Antibody substitutions against a bacterial DUF4326 domain-containing protein

This site on a bacterial DUF4326 domain-containing protein poses a mixed chemical problem. It consists mostly of loops, where charged arginines lie among prolines, aromatic rings and exposed backbone, so a binder meets polar and greasy groups side by side.

Target sequence: MTKPKVLRRGGIGVPRDAIYVGRPTKWGNPYVIGRDGTRKAVIQKYRLWLEGNEDLLAALPDLRGKTLTCWCAPRACHADILLEKANA

Starting antibody Fv: VH: EVQLVESGGGLVQPGGSLRLSCAASGFTSTVYYDNWVRQAPGKGLEWVGEIRNINGTYTTHYAESVKGRFTISRDDSKNSLYLQMNSLKTEDTAVYYCAREQFLSGPSSSLERYSDPWGQGTTVTVSS VL: DIVMTQTPLSLSVTPGQPASISCKSSQSYEESDITGDLNWVLQKPGQSPQRLIYELSKRFSGVPDRFSGSGSGTDFTLKISRVEAEDVGVYYCMQRGKYMTFGQGTKLEIK

Here is the predicted structure of the unmutated complex.
């Protein structure tokens, strides 16, 4: 079995069962680079926000073992947090 | 069904004030961005500002042309969005629309039913 | 701030013929890629605006499949495979990454 990873949405080799985690889905990062800080700061804000969100935490098992997609890959983004939390 | 209805437009003199309302219904998300967008006669669309809701935490941002003069607010008990316009200028003459962008709460397949309506607009005329 | 530039600003098309509208962003903001936040909006005569395309290429509910969006980087395109009389109006590209920014609009008319 291949390790779950984050791929760019619409990219080559994205599995059919990949889950898009960008806007407008519930997994999307509500914090915006430039408005809410640097890329690193925005990802940290997402982590804290996710950790305090009981509904999203309860839904994390739906992401376990799945390829996640977003438009930000391969740059670091909130999907890295989701991948970490869902597969921990 | 989701709906947005603007009201409160009218005729006002330069330097005057006006308050626009936008009543929202049918929305289920707790993460959304509400926008005011305007259109001067014969011109294109211009973003005025936003109020965003991230699980009950509200922040606002404004276009430079209106910053310091316009204020966006919400009344959650009425599910309503407001635009308070002060120190009005003739270049503020426009049709004002409200529009909501929301995060979806369902699985990815629900994106096929994604609808994001604009209101019908309310006209503000600033004329001496 | 990002400026969205549309070409052409006016387009006159015979019914049944294709149409293509280009939208260019002044820059990709260094920390964000606007590709996934690229939208197309239509304002029909006498009506309020309506969104046609979100997430670059996804059609909103009720939008015919003759409309398609594409692009990458700073260059984006809306195509209409066969223009119909009901397609008349002004088309705007809009980016939604940082704030909401519109292009100037492209007026589509029927010959």
């Amino acid at each position: 079995m291949t390790k779950p990873k984050v791929l760019r949405r619409g990219g080559i080799g994205v599995p059919r069962d990949a889950i898009y985690v960008g806007r407008p889905t519930k997994w999307g990062n509500p914090y915006v680079i430039g408005r809410d800080g640097t890329r690193k700061a925005v990802i940290q804000k997402y982590r804290l926000w996710l950790e305090g969100n009981e509904d999203l935490l309860a839904a994390l098992p739906d992401l376990r073992g799945k390829t996640l997609t977003c438009w930000c890959a391969p740059r670091a983004c909130h999907a890295d947090i989701l991948l970490e939390k869902a597969n921990a | 069904e989701v709906q947005l209805v603007e009201s409160g437009g009218g005729l006002v003199q330069p330097g005057g004030s006006l308050r626009l309302s936008c009543a929202a219904s049918g929305f289920t998300s707790t993460v959304y961005y509400d926008n005011w967008v305007r259109q001067a006669p014969g011109k294109g669309l211009e973003w005025v500002g936003e109020i965003r809701n991230i699980n009950g935490t509200y922040t606002t941002h404004y276009a430079e042309s209106v910053k310091g003069r316009f204020t966006i607010s919400r009344d959650d008990s009425k599910n309503s969005l407001y635009l308070q316009m002060n120190s009005l200028k003739t270049e503020d003459t426009a049709v004002y629309y409200c529009a909501r962008e929301q995060f979806l709460s369902g699985p990815s397949s629900s994106l096929e039913r994604y609808s994001d309506p604009w209101g019908q607009g309310t006209t503000v005329t600033v004329s001496s | 701030d990002i400026v969205m530039t549309q070409t052409p600003l006016s387009l006159s098309v015979t019914p049944g013929q294709p149409a293509s509208i280009s939208c260019k962003s002044s820059q990709s903001y260094e920390e964000s890629d606007i590709t996934g936040d690229l939208n197309w909006v239509l304002q029909k005569p006498g009506q309020s605006p309506q969104r046609l395309i979100y997430e670059l290429s996804k059609r909103f509910s009720g939008v015919p499949d003759r409309f398609s969006g594409s692009g990458s980087g700073t260059d984006f395109t809306l195509k209409i495979s066969r223009v119909e009389a009901e397609d008349v109006g002004v088309y705007y590209c809009m980016q939604r990454g940082k704030y909401m920014t519109f292009g100037q609009g492209t007026k589509l008319e029927i010959k």

Antibody residues are marked HC (heavy chain) or LC (light chain), and unmarked residues belong to the target. Numbering is sequential along each chain. Every structure and binding outcome here is computed, not measured. Each design modifies the incumbent, the best design so far, and only improvements carry forward.

Problem: What does LC Gly36→Glu do in CDR-L1?

Solution: The predicted effect is negative. Glycine only grazes target Trp71, and the variant cannot be placed reliably. There may be little room for a side chain.

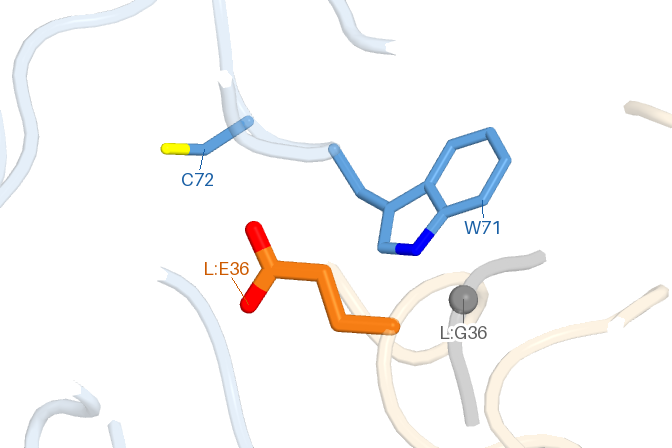
LC Gly36→Glu, with the old residue gray, the new orange, and target Trp71 and Cys72 blue. Here and below, any dashes link polar atoms that lie close in one sampled model; some don't hold up in repeat predictions, and the text doesn't count them.

Problem: How does HC Phe103→Leu fare in CDR-H3?

Solution: By the model, binding is much less likely. Phenylalanine lies against target Arg23, Pro24, Gly28, Asn29 and Pro30. Leucine yields no dependable complex, suggesting that this loop needs a broad, flat ring.

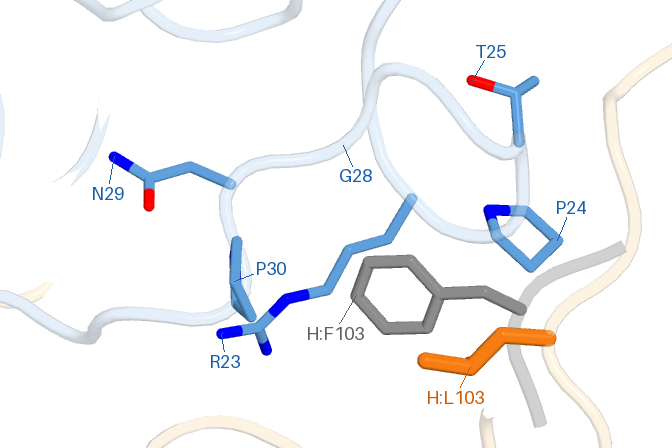
HC Phe103→Leu, overlaid on the incumbent's pose near target Arg23, Pro24 and Pro30.

Problem: What follows from LC Glu30→Thr and LC Glu31→Gln in CDR-L1?

Solution: The predicted effect is strongly negative. Originally, the LC Glu30 backbone hydrogen-bonds to target Arg75, while LC Glu31 forms a salt bridge with Arg39. The variant's placement is uncertain, perhaps because it removes negative charge beside arginines.

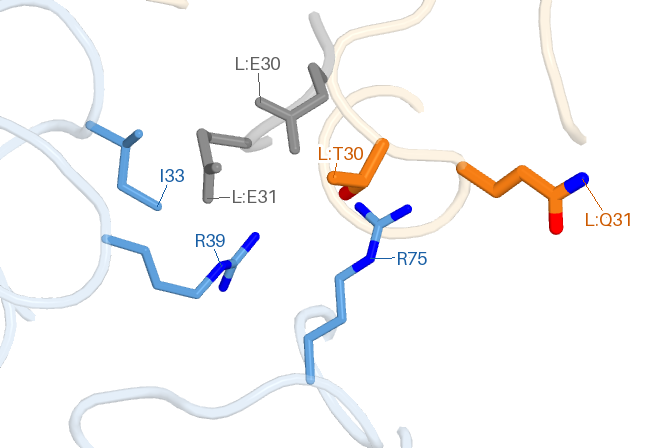
LC Glu30→Thr and LC Glu31→Gln, overlaid near target Ile33, Arg39 and Arg75.

Problem: What about HC Gln102→Glu with HC Leu104→Phe in CDR-H3?

Solution: Modelled binding becomes far less likely. HC Gln102 skims target Pro24, and HC Leu104 makes backbone-to-backbone hydrogen bonds with Pro24 and Lys26. Either substitution might disturb that alignment, but no reliable structure shows how.

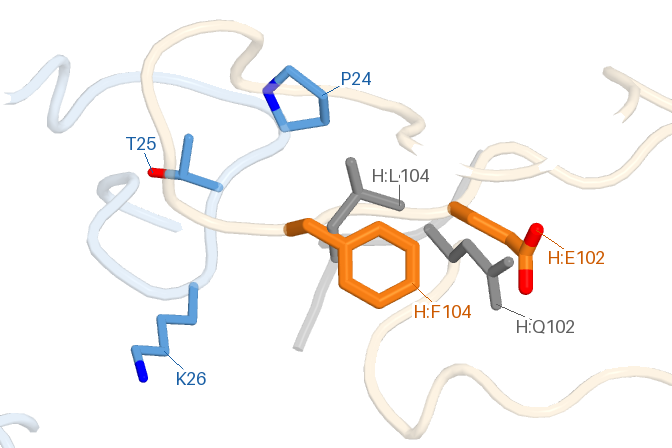
HC Gln102→Glu and HC Leu104→Phe, overlaid near target Pro24 and Lys26.

Problem: How does HC Asn55→Val fare in CDR-H2?

Solution: Its predicted effect is strongly negative. Asparagine rests against target Trp49, whereas valine leaves the complex unresolved. Its branched, nonpolar side chain may suit this loop poorly.

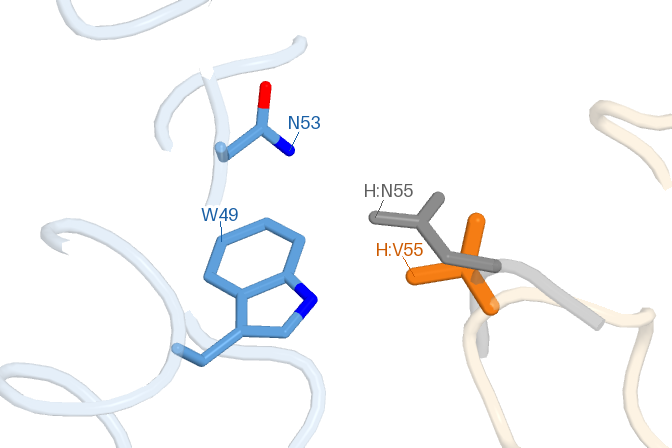
HC Asn55→Val, overlaid near target Trp49 and Asn53.

Problem: What happens with HC Ser105→Glu, HC Tyr114→Ile and LC Asp33→Val?

Solution: The model rates binding less likely. In CDR-H3, HC Ser105 brushes target Lys26 and HC Tyr114 meets Pro24. In CDR-L1, LC Asp33 forms a salt bridge with Arg8, which valine cannot keep. The new arrangement is uncertain, and any of these substitutions could contribute.

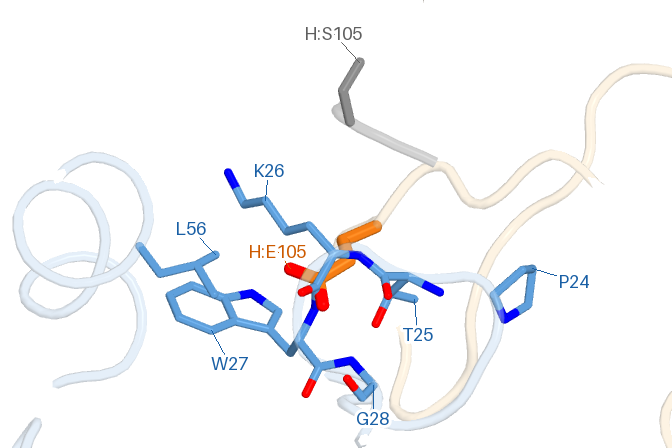
HC Ser105→Glu, overlaid near target Pro24 and Lys26.

Problem: What comes of HC Val31→Ile in CDR-H1 with LC Thr35→Tyr in CDR-L1?

Solution: A large negative effect is predicted. The valine lightly touches target Pro30 and Trp49, and the threonine sits against Trp71. Their larger replacements give no trustworthy pose, possibly through crowding.

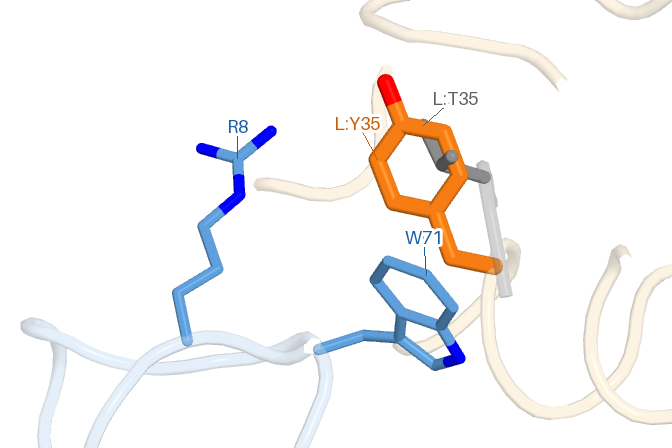
LC Thr35→Tyr beside target Arg8 and Trp71.

Problem: How do LC Glu55→Tyr in CDR-L2 and LC Gly97→Tyr and LC Lys98→Arg in CDR-L3 combine?

Solution: The predicted effect is positive, making this the incumbent. Where glycine made scant contact, LC Tyr97 lies against target Val32 and hydrogen-bonds to the Ile33 backbone. LC Tyr55 trades Arg9, Tyr20 and Trp71 for Arg23, while LC Arg98 still meets Gly34 but loses a backbone hydrogen bond to Arg35. The new CDR-L3 contacts may outweigh the losses, though no substitution is isolated.

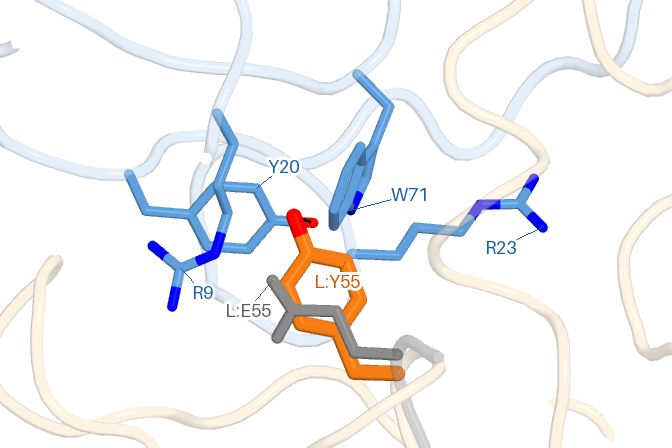
LC Glu55→Tyr among target Arg9, Tyr20, Arg23 and Trp71.

Problem: What do HC Arg52→Trp in CDR-H2 and LC Tyr55→Phe do?

Solution: They make binding much less likely in the model. HC Arg52 forms a salt bridge with target Asp36, and LC Tyr55 leans on Arg23. No convincing complex emerges, plausibly because tryptophan cannot supply that charge pairing.

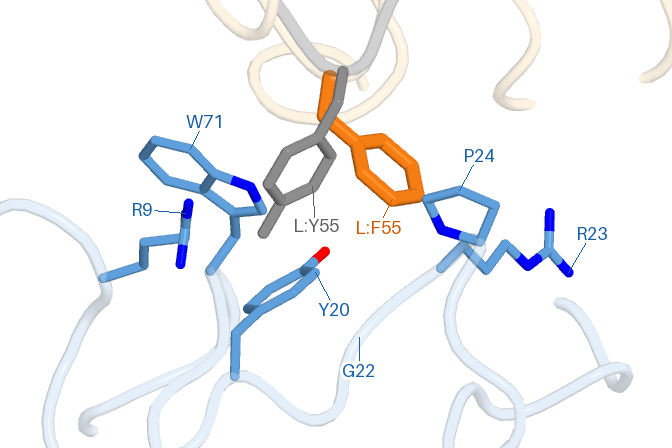
LC Tyr55→Phe, overlaid near target Arg9, Arg23 and Trp71.

Problem: What follows from LC Glu31→Asp with LC Tyr55→Glu?

Solution: This design is more likely to bind, by the model, and becomes the incumbent. LC Glu55 regains its salt bridge to target Arg9 and hydrogen bond to Trp71. The shorter LC Asp31 keeps a salt bridge to Arg75 but releases Arg39, which LC Glu30 now contacts. Either substitution could account for the gain.

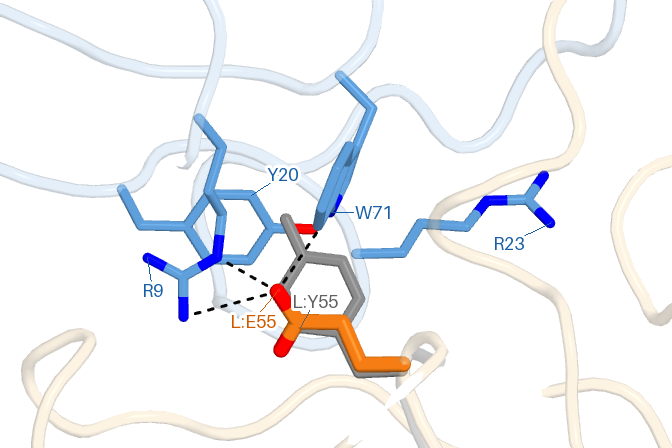
LC Tyr55→Glu among target Arg9, Tyr20, Arg23 and Trp71.

Problem: How does LC Tyr29→Asp in CDR-L1 fare with LC Tyr97→Leu?

Solution: The predicted effect is negative. LC Tyr29 covers target Ile33 and Gly34, whereas aspartate finds no lasting partner. LC Leu97 only grazes Arg23 and Val32, and lacks the hydrogen bond to Ile33. Poorer coverage of this loop probably matters.

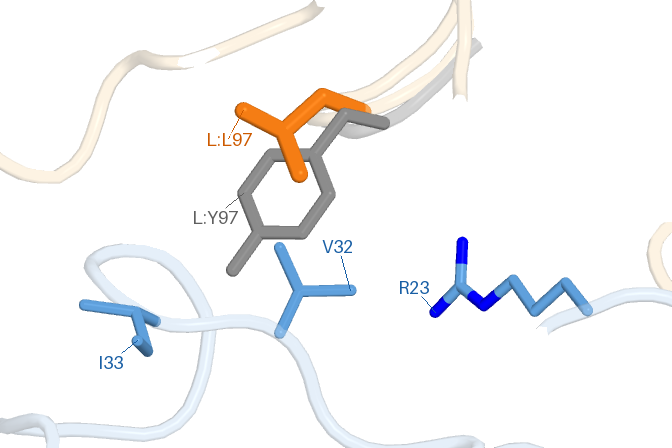
LC Tyr97→Leu beside target Arg23, Val32 and Ile33.

Problem: What does HC Phe103→Trp do?

Solution: The predicted effect is roughly neutral, so the incumbent stays. Tryptophan covers the same stretch from target Arg23 to Pro30, apart from Lys26. Together with the leucine result, this suggests that an aromatic face matters and extra size adds little.

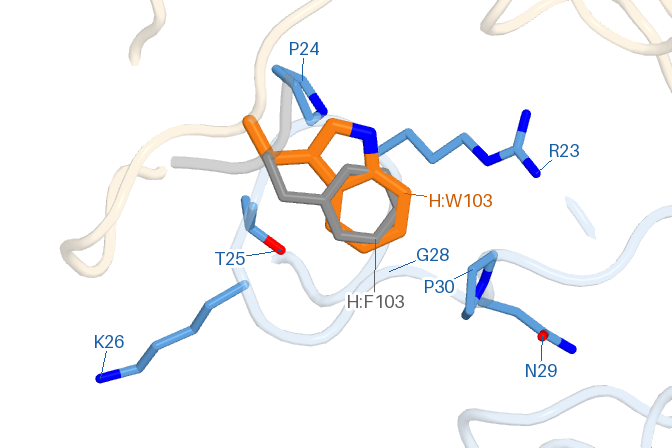
HC Phe103→Trp beside target Arg23, Pro24, Lys26 and Pro30.

Problem: What happens with HC Glu101→Arg in CDR-H3?

Solution: Modelled binding becomes more likely, and the substitution is kept. Glutamate has no stable target contact, while arginine sits near target Arg23, ordinarily a repulsive arrangement. However, LC Asp37 gains a salt bridge to Arg23, even as HC Tyr33 loses its hydrogen bond there and some packing elsewhere lapses. The benefit may therefore be indirect.

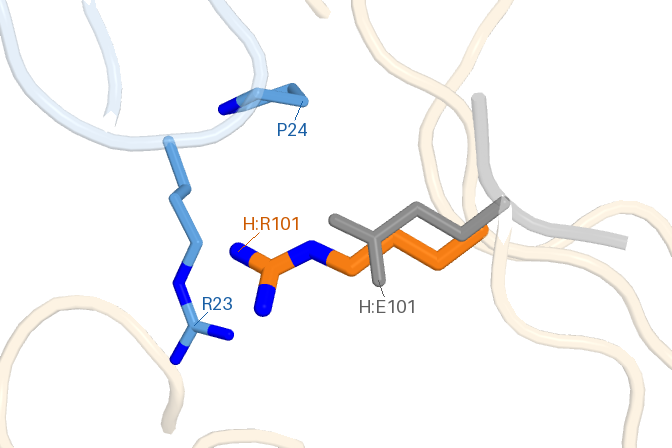
HC Glu101→Arg beside target Arg23 and Pro24.

Problem: What comes of HC Glu50→Ser, HC Phe103→Glu and LC Gly36→Trp?

Solution: The predicted effect is strongly negative. The design removes a CDR-H2 salt bridge to target Arg35, replaces the ring against Pro24 and Pro30 with a charge, and adds bulk near Trp71. Each could explain why it has no reliable pose.

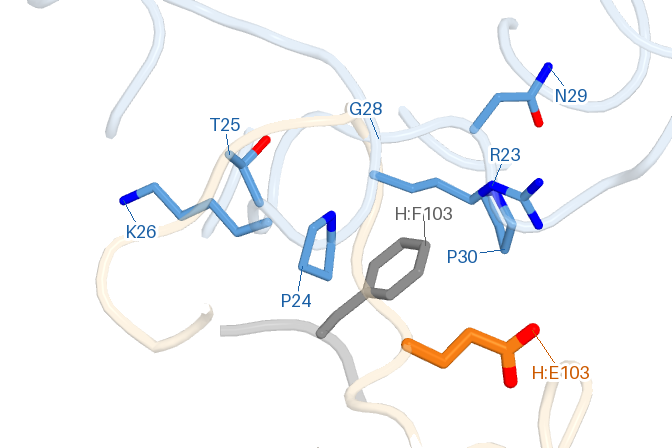
HC Phe103→Glu, overlaid near target Arg23, Pro24 and Pro30.

Problem: How do LC Gly36→Phe, LC Arg96→Lys and LC Tyr99→Arg combine?

Solution: Binding is far less likely, by the model. Beforehand, LC Gly36 skims target Trp71, while in CDR-L3, LC Arg96 brushes Arg23 and LC Tyr99 rests on Arg35. The variant's placement is unclear, with crowding near Trp71 and repulsion from Arg35 both possible.

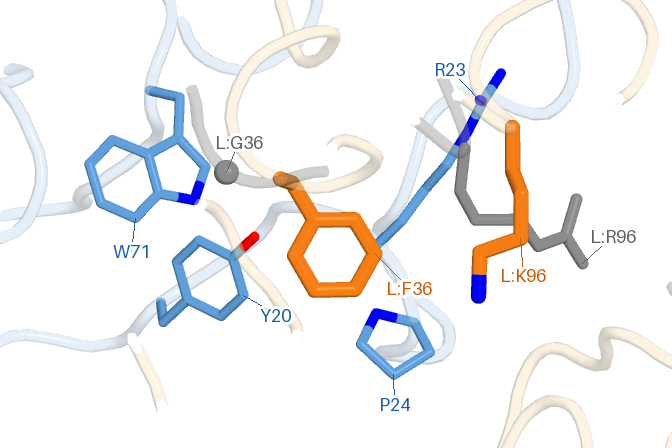
LC Gly36→Phe and LC Arg96→Lys near target Tyr20, Arg23 and Trp71.

Problem: What about HC Ser115→Lys in CDR-H3 with LC Tyr97→Lys?

Solution: The model predicts a large negative effect. Neither residue at HC position 115 steadily contacts the target. LC Lys97 loses tyrosine's hydrogen bonds to target Arg23 and Ile33 and most contact with Val32. HC Phe103 and HC Leu104 also lose contacts with Pro24, suggesting wider disruption.

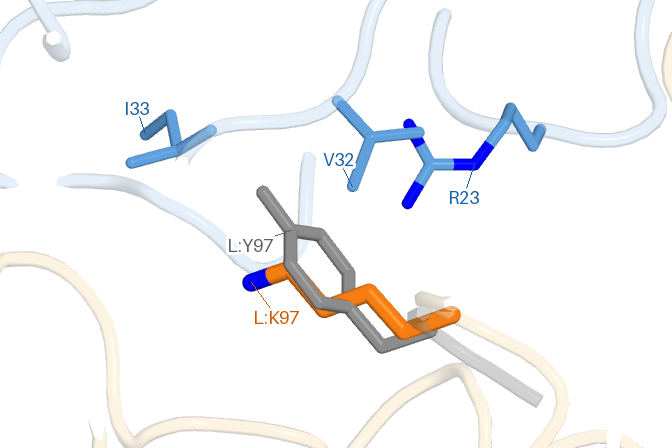
LC Tyr97→Lys beside target Arg23, Val32 and Ile33.

Problem: What follows from LC Glu55→Tyr, LC Tyr97→Trp and LC Arg98→Met?

Solution: Computed binding is much less likely. LC Tyr55 gives up the polar links to target Arg9 and Trp71, LC Trp97 hardly reaches Val32, and neither it nor LC Met98 hydrogen-bonds to Ile33. Aromatic bulk apparently cannot replace these specific interactions.

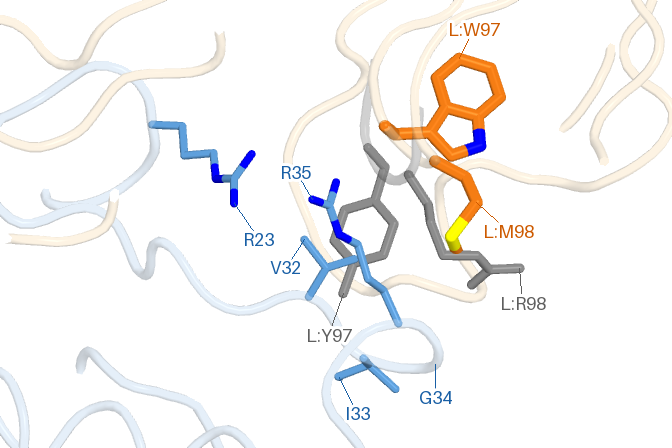
LC Tyr97→Trp and LC Arg98→Met near target Val32, Ile33 and Arg35.

Problem: What do LC Tyr97→Lys and LC Arg98→Lys do together?

Solution: Their predicted effect is negative. LC Lys97 retains a backbone hydrogen bond to target Arg23, and LC Lys98 still meets Val32 and Arg35. Both lose their hydrogen bonds to the Ile33 backbone, a likely reason for the decline.

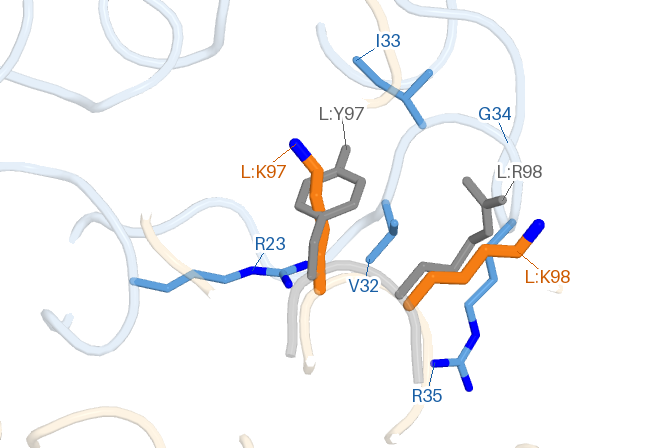
LC Tyr97→Lys and LC Arg98→Lys near target Arg23, Val32 and Ile33.

The best design overall carries HC Glu101→Arg, LC Glu31→Asp, LC Gly97→Tyr and LC Lys98→Arg. It is predicted to be far more likely to bind than the starting antibody, and its interface is modelled with confidence.

Final sequence: VH: EVQLVESGGGLVQPGGSLRLSCAASGFTSTVYYDNWVRQAPGKGLEWVGEIRNINGTYTTHYAESVKGRFTISRDDSKNSLYLQMNSLKTEDTAVYYCARRQFLSGPSSSLERYSDPWGQGTTVTVSS VL: DIVMTQTPLSLSVTPGQPASISCKSSQSYEDSDITGDLNWVLQKPGQSPQRLIYELSKRFSGVPDRFSGSGSGTDFTLKISRVEAEDVGVYYCMQRYRYMTFGQGTKLEIK

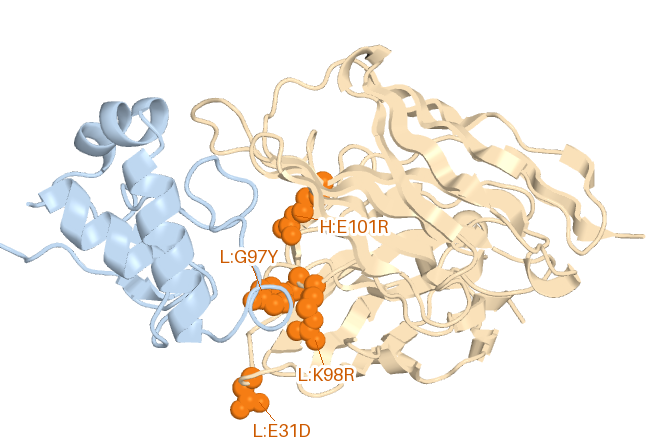
The final complex, with the target pale blue, the antibody pale orange and the substituted side chains as orange spheres.

The predictions favor acidic partners for the target's arginines: HC Glu50 for Arg35, LC Asp31 for Arg75, LC Asp33 for Arg8, LC Asp37 for Arg23 and LC Glu55 for Arg9. Placement seems to matter more than net charge, since HC Arg52 pairs with target Asp36 and arginine outranks glutamate at HC position 101.

They also favor an aromatic ring at HC position 103 against target Pro24 and Pro30, asparagine over valine at HC position 55 beside Trp49, and LC Tyr97 with LC Arg98 to cover Val32 and hydrogen-bond to the Ile33 backbone. They discourage replacing LC Gly36 and, on the less direct evidence of combined substitutions, enlarging LC Thr35, neutralizing the CDR-L1 acids or disturbing the backbone pairing of HC Leu104.